Scientist: The target is the methyltransferase N6AMT1, with this sequence: MKMSGLKTPDYSHLHSEDFQDVYEPAEDTFLLLDALEKDAEFIQRKRPCVCVEVGSGSGVVITFLAQLLNNFSMCLAVDRNPKAATSTKRTAAQNGVAVEVVNSDLLSALQPHLHGNVDVLVFNPPYVVTPPEEVSRVGSSSIASSWAGGTNGREVLDRLLPHVGQLLSAEGVFYLLVIKENKPDDIRQILAEQKLSCEVLIERRAGPEHLSVLKFHHDPPS

The starting minibinder is: MSKKELYERGKFYFENLKRRNPGVTEKDFEEAVEPFEEFLEESDDITEIVIFLLDLIIELRRK

The two are predicted to dock like this:
Amino acid sequence: MKMSGLKTPDYSHLHSEDFQDVYEPAEDTFLLLDALEKDAEFIQRKRPCVCVEVGSGSGVVITFLAQLLNNFSMCLAVDRNPKAATSTKRTAAQNGVAVEVVNSDLLSALQPHLHGNVDVLVFNPPYVVTPPEEVSRVGSSSIASSWAGGTNGREVLDRLLPHVGQLLSAEGVFYLLVIKENKPDDIRQILAEQKLSCEVLIERRAGPEHLSVLKFHHDPPS
Amino acid sequence: MSKKELYERGKFYFENLKRRNPGVTEKDFEEAVEPFEEFLEESDDITEIVIFLLDLIIELRRK
């Protein structure tokens, strides 16, 4: 049976006490779901084998991706916050999908094994502009690690960006959530140096924030 | 995680991959899984278990 529109995963198992420690799904989360839904046919036609979300938070996004792929891809989630990693496992289970979850700072020990093998990469980074010391000061289990992005809101994201081209498989795609303050043209240029092409897939103004989901993939062969 | 549970999770991913690539055989799967009998007795580390599943899928994908 074809689903008539993709539904937001059920996260009713999470309550106010969970959201004291784990980022509650918000406008950035829902924009990222809308981006994946908009690109659903593209993603499905690639028949991805390995899909990864960095910073899975509540687990809503990786769970949606697993549902989109009819639970046949290996969907992997990482989060530096152990409570977010636990919440991701619970959200996947609540929605009947298989997600492998690791409590990890970015990809860490997984990264060498993912080289050239990531078919779908997704990241909603801590994008809020803060003083740099807030990034270094917050603990991994602190909810502030969900938003504290330091200078330009880029300090966490900038640790992943140099590796994206190496991580993606030949037909791999990277979906990145950013705000205007993160300097999307600069991000585009960093990844263009890795031979990745960029498309602005979807944008939305949410109060003072101009949210965008950027889609990156390898340049066509010359 | 028990050896049986890990085998069943690896088998789940193998069956999905076999649908996409019929060249992947039961023998390929059994050969890829064999080294991990010793690993499982030595580790309950979630990260190492996920690395095993990931490497299994990546190896089988190449067939």

Colleague: All structures and binding changes here are computed predictions, not laboratory measurements.

Scientist: Will changing the binder's arginine 9 to valine and leucine 54 to phenylalanine let it engage the target more strongly?

Colleague: No, far less strongly, by prediction. Arg9 originally forms a salt bridge with target Glu100, and Leu54 nestles against target Val50, Met74, His113 and Leu114. The variant cannot be placed reliably, so lost charge and added bulk are only possible causes.

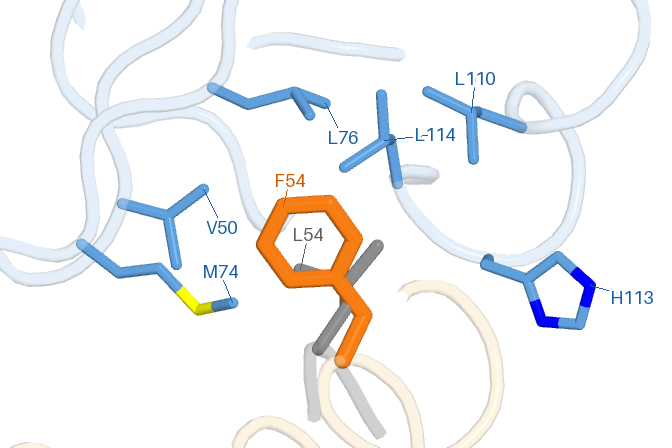
Leucine 54 to phenylalanine near target Val50, Met74 and Leu114, with the old side chain gray, the new orange and target residues blue. Dashes in these pictures mark polar contacts in a single prediction; only those that persist from model to model count as bonds in the text.

Scientist: How would leucine 17 to phenylalanine with leucine 54 to arginine change the interaction?

Colleague: It is predicted to weaken greatly, again without a trustworthy bound structure. Leu17 only grazes target Cys49, so I suspect the charge introduced into Leu54's largely hydrophobic site. The starting design remains the running best.

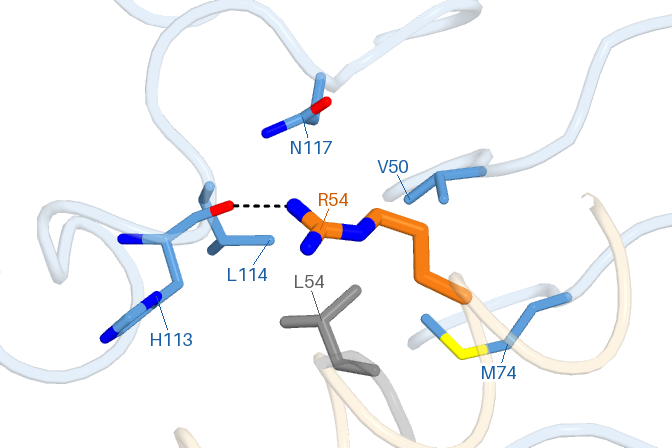
Leucine 54 to arginine near target Met74, His113 and Leu114.

Scientist: Are arginine 9 to histidine and valine 50 to isoleucine enhancing, neutral or detrimental for affinity?

Colleague: Enhancing, as modelled, and both carry forward. His9 trades the salt bridge for a hydrogen bond to target Glu100 and packs against it and Ala98. Ile50 keeps target Glu100 and Val102 but loses Leu76, while binder Met1 and Tyr13 gain contacts. The fit may be closer, but neither substitution can take sole credit.

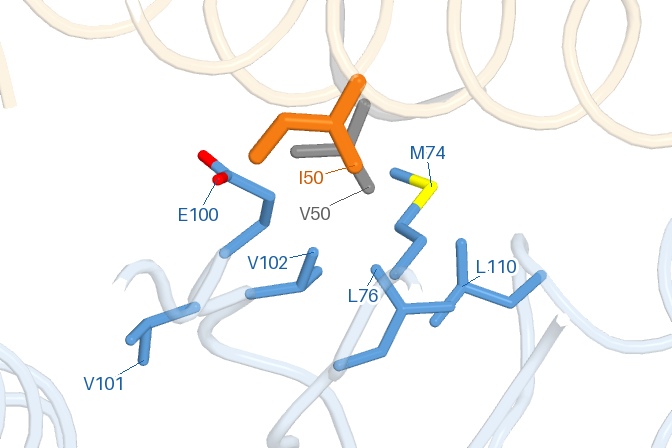
Valine 50 to isoleucine near target Leu76, Glu100 and Val102.

Scientist: Should phenylalanine 12 to asparagine with isoleucine 57 to valine be avoided?

Colleague: No, the pair boosts predicted binding and joins the running best. Asn12 gives up phenylalanine's contacts with target Asn70 and Ala98, while Val57 settles against target Met74, which isoleucine only brushed. Binder Asn16 and Arg20 gain hydrogen bonds to the target backbone, so smaller side chains may let the helices seat better.

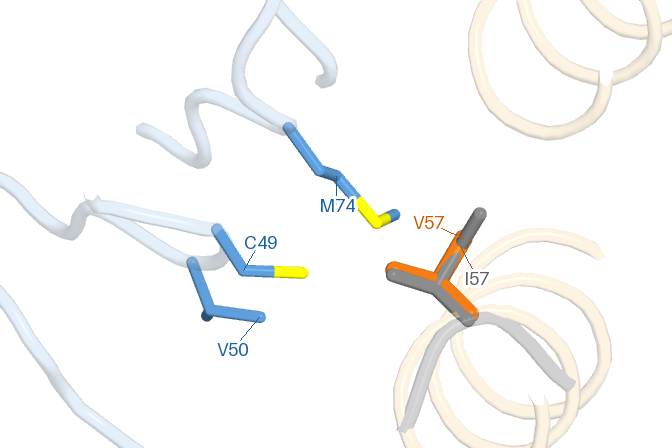
Isoleucine 57 to valine near target Cys49, Val50 and Met74.

Scientist: Will glutamate 15 to arginine and arginine 61 to lysine strengthen engagement?

Colleague: No, predicted binding is about as strong, so neither is kept. Position 15 has no stable contact either way. Lys61 loses a hydrogen bond to target Asn117's backbone but retains Cys49 and the Asp119 salt bridge, suggesting that positive charge suffices.

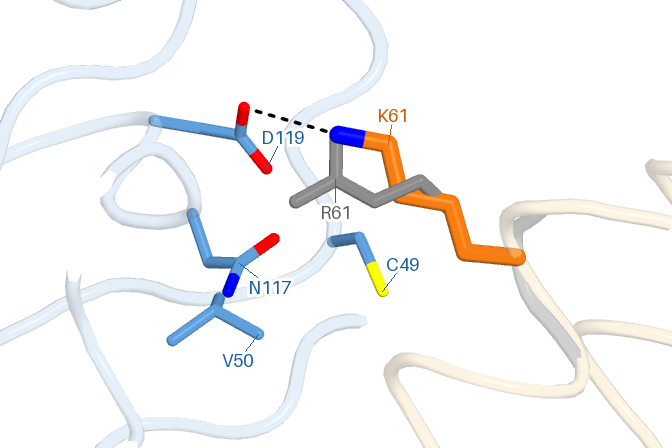
Arginine 61 to lysine near target Cys49, Asn117 and Asp119.

Scientist: How would arginine 20 to leucine with arginine 61 to lysine affect binding?

Colleague: It likely wouldn't change, by prediction. Lys61 keeps its salt bridge. Leu20 loses arginine's packing with target Arg47 and Phe72 and its hydrogen bond to Pro48's backbone. Removing a positive charge beside target Arg47 may compensate.

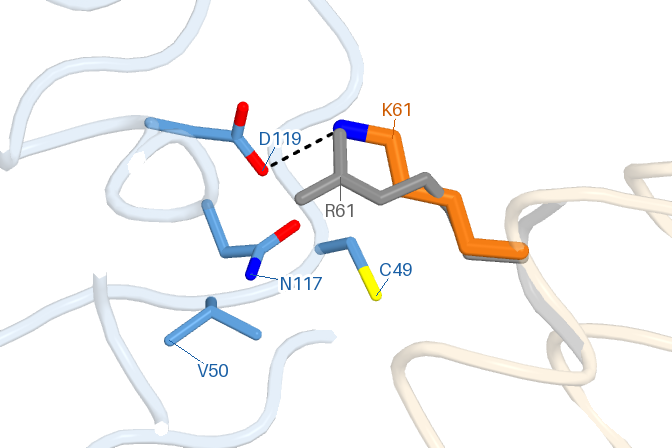
Arginine 61 to lysine near target Asn117 and Asp119.

Scientist: How would you classify serine 2 to glutamate with arginine 20 to leucine?

Colleague: Neutral for predicted affinity. Glu2 forms a salt bridge with target Lys89, where serine had no lasting contact, and Leu20 retains only target Phe72. The new charge pair brings no net gain, perhaps because exposed salt bridges compete with water.

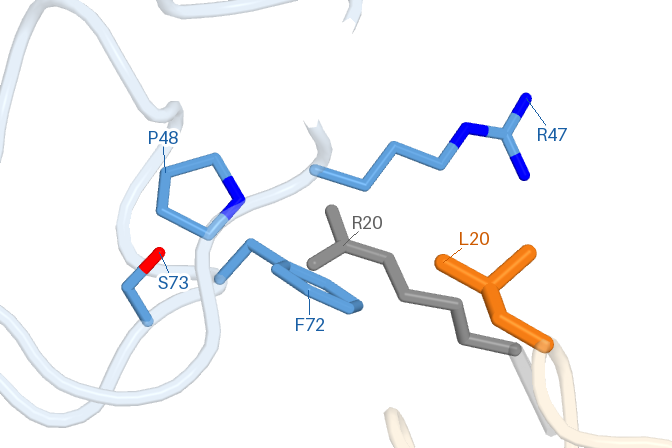
Arginine 20 to leucine near target Arg47, Pro48 and Phe72.

Scientist: Should arginine 20 to leucine with valine 24 to alanine be avoided?

Colleague: Yes, predicted binding drops. Leu20 again retains only target Phe72, and neither residue at 24 holds a target contact. Since Leu20 is tolerated in other pairings, Val24 may support the binder's own loop, but the contacts don't explain the drop.

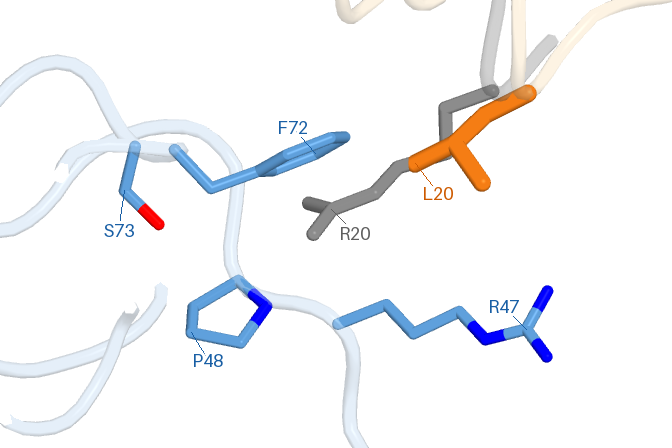
Arginine 20 to leucine near target Arg47 and Phe72.

Scientist: Will isoleucine 58 to leucine and arginine 61 to lysine give a stronger hold?

Colleague: No, the modelled hold is about the same. Leu58 rests against target Asn117 as isoleucine does, and Lys61 still pairs with target Asp119. Both preserve the local chemistry.

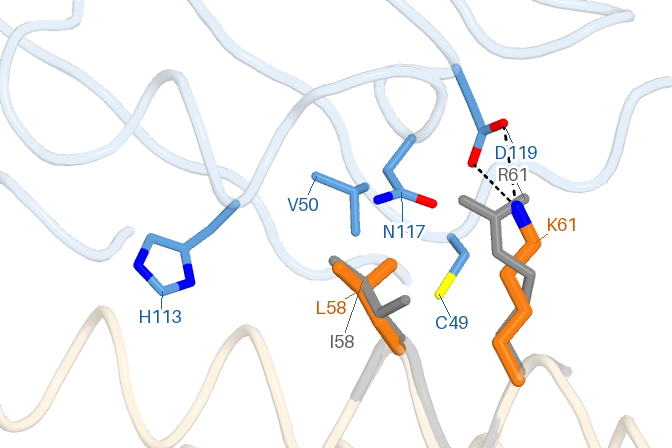
Isoleucine 58 to leucine and arginine 61 to lysine near target Asn117 and Asp119.

Scientist: What would arginine 20 to leucine with isoleucine 58 to leucine do to the interaction?

Colleague: Little change is expected. Leu20 lies against target Arg47 and Phe72 without arginine's hydrogen bond, and Leu58 keeps target Asn117. That hydrogen bond looks dispensable.

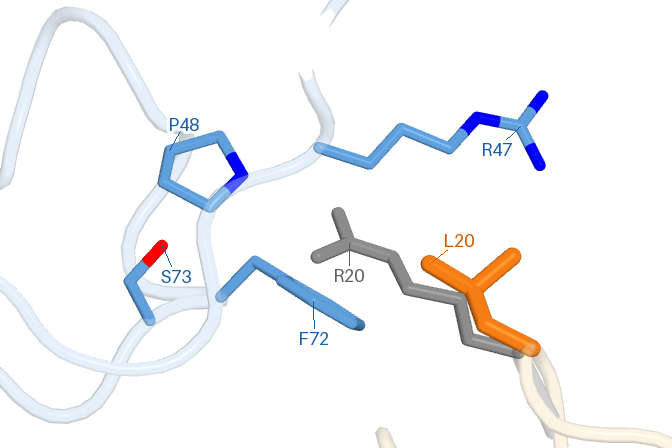
Arginine 20 to leucine near target Arg47, Pro48 and Phe72.

Scientist: Where do phenylalanine 14 to methionine and glutamate 30 to aspartate fall: enhancing, neutral or detrimental?

Colleague: Neutral, as computed. These positions, in the binder's first and second helices, make no consistent target contact before or after, which probably explains the tolerance.

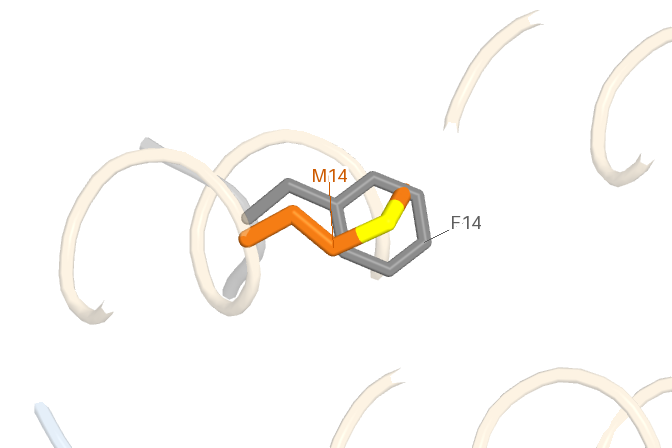
Phenylalanine 14 to methionine, with no target residue close enough to draw.

Scientist: Should we avoid methionine 1 to isoleucine with arginine 62 to asparagine?

Colleague: Not necessarily; the prediction is neutral. Ile1 only skims target Lys89, which methionine packs against, and position 62 grazes target Asn117 either way. These terminal contacts seem to matter little, and the running best stands.

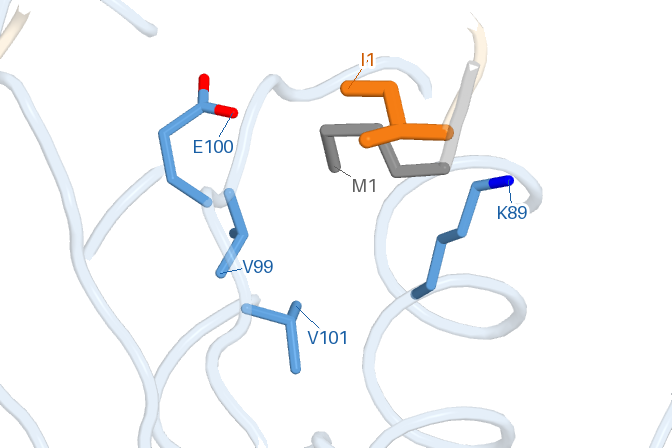
Methionine 1 to isoleucine near target Lys89 and Glu100.

Scientist: Will methionine 1 to tyrosine and isoleucine 50 to phenylalanine make the binder engage more strongly?

Colleague: No, predicted binding is far weaker. Tyr1 adds hydrogen bonds to the backbone of target Val99 and Val101, and Phe50 reaches target Met74, Leu76 and Leu110 beyond isoleucine's contacts. But binder Asn16, Thr47 and Ile51 each lose an interaction. The rings may displace the helices, so extra contacts need not mean a better fit.

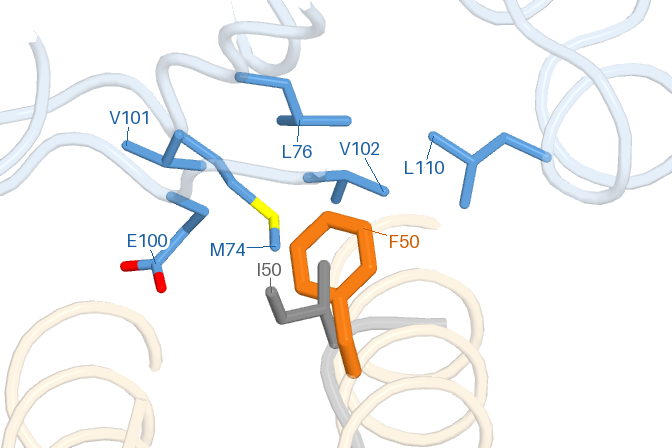
Isoleucine 50 to phenylalanine near target Met74, Leu76, Val102 and Leu110.

Scientist: How would isoleucine 50 to valine with leucine 53 to phenylalanine alter binding?

Colleague: They would weaken it sharply, by prediction. Val50 keeps target Glu100 and Val102, but Phe53 largely loses leucine's packing against target Met74, and binder Arg61 loses its backbone hydrogen bond. The rigid ring may fit poorly, though both substitutions could contribute.

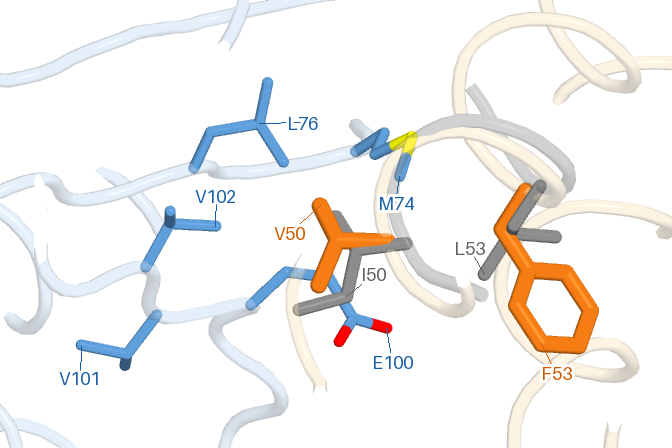
Isoleucine 50 to valine and leucine 53 to phenylalanine near target Met74, Glu100 and Val102.

Scientist: How do you classify histidine 9 to leucine with leucine 54 to serine?

Colleague: Strongly detrimental to predicted affinity. Leu9 cannot hydrogen-bond to target Glu100. Ser54 retains only target Met74, losing Val50, Leu76, His113 and Leu114, which probably leaves that hydrophobic site underfilled. Phenylalanine, arginine and serine at 54 all accompany large losses, though always alongside another substitution.

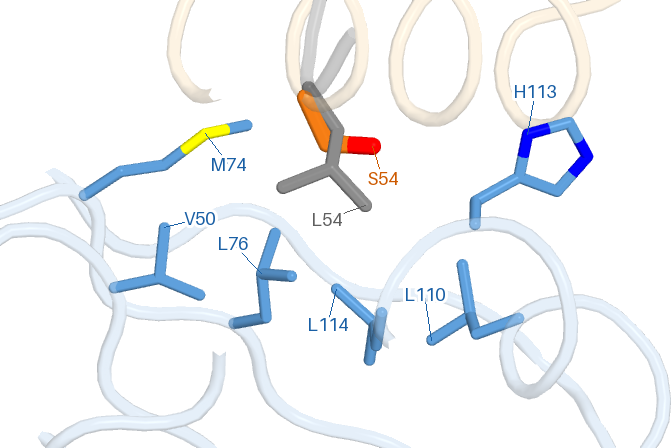
Leucine 54 to serine near target Val50, Met74, Leu76 and Leu114.

Scientist: Is methionine 1 to arginine with isoleucine 50 to valine something to avoid?

Colleague: Not necessarily; computed binding holds level. Arg1 loses methionine's contact with target Lys89, while Val50 keeps target Glu100 and Val102. Valine's tolerance here points to Phe53 as the likelier cause of the earlier loss.

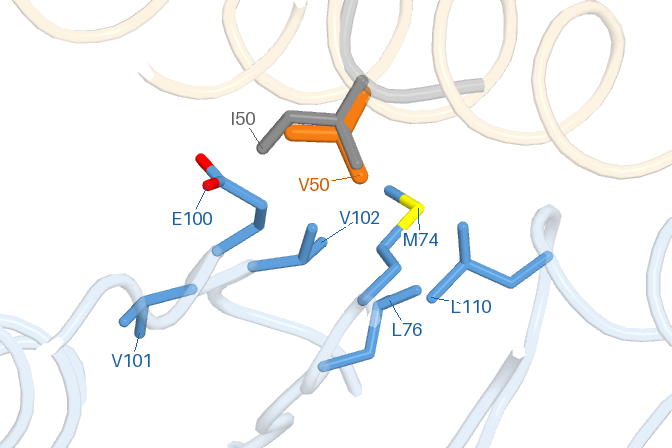
Isoleucine 50 to valine near target Glu100 and Val102.

Scientist: Will asparagine 12 to histidine and arginine 20 to tryptophan tighten the interaction?

Colleague: No, it is expected to stay about as strong. His12 hydrogen-bonds to the backbone of target Asn71, which asparagine only brushes. Trp20 keeps target Arg47 and Phe72 but loses the Pro48 hydrogen bond. Gain and loss may cancel, and neither substitution is kept.

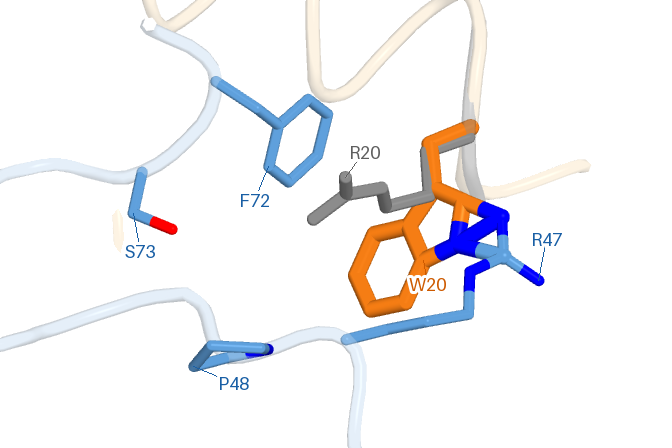
Arginine 20 to tryptophan near target Arg47, Pro48 and Phe72.

Scientist: Which design is best overall?

Colleague: The one from round four, carrying His9, Asn12, Ile50 and Val57. It has a confidently modelled interface and far better predicted binding than the start. Its sequence is: MSKKELYEHGKNYFENLKRRNPGVTEKDFEEAVEPFEEFLEESDDITEIIIFLLDLVIELRRK

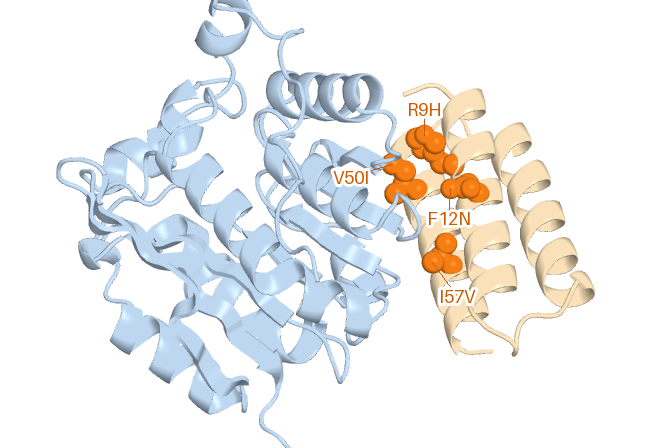
The final complex, with the target pale blue, the binder pale orange and the side chains that differ from the start as orange spheres.

Scientist: So what does this target want from a binder?

Colleague: The predictions favor aliphatic side chains along the binder's third helix: Leu54 in the site around target Val50, Met74, Leu76 and Leu114, Leu53 and Val57 against Met74, isoleucine or valine at 50 against Val102, and Ile51 against Leu110. Farther along, binder Asp55 hydrogen-bonds to target His113, and arginine or lysine at 61 pairs with target Asp119.

On the first helix, they favor keeping hydrogen bonds from His9 and Tyr13 to target Glu100 and from Asn16 to target Phe72's backbone, although Tyr13 and Asn16 are never varied. Binder positions 12, 20 and 58 look more permissive. With the caution that all substitutions come in pairs, the predictions argue against shortening Val24, putting aromatic rings at 50, 53 or 54, and placing a charged or small polar residue at 54.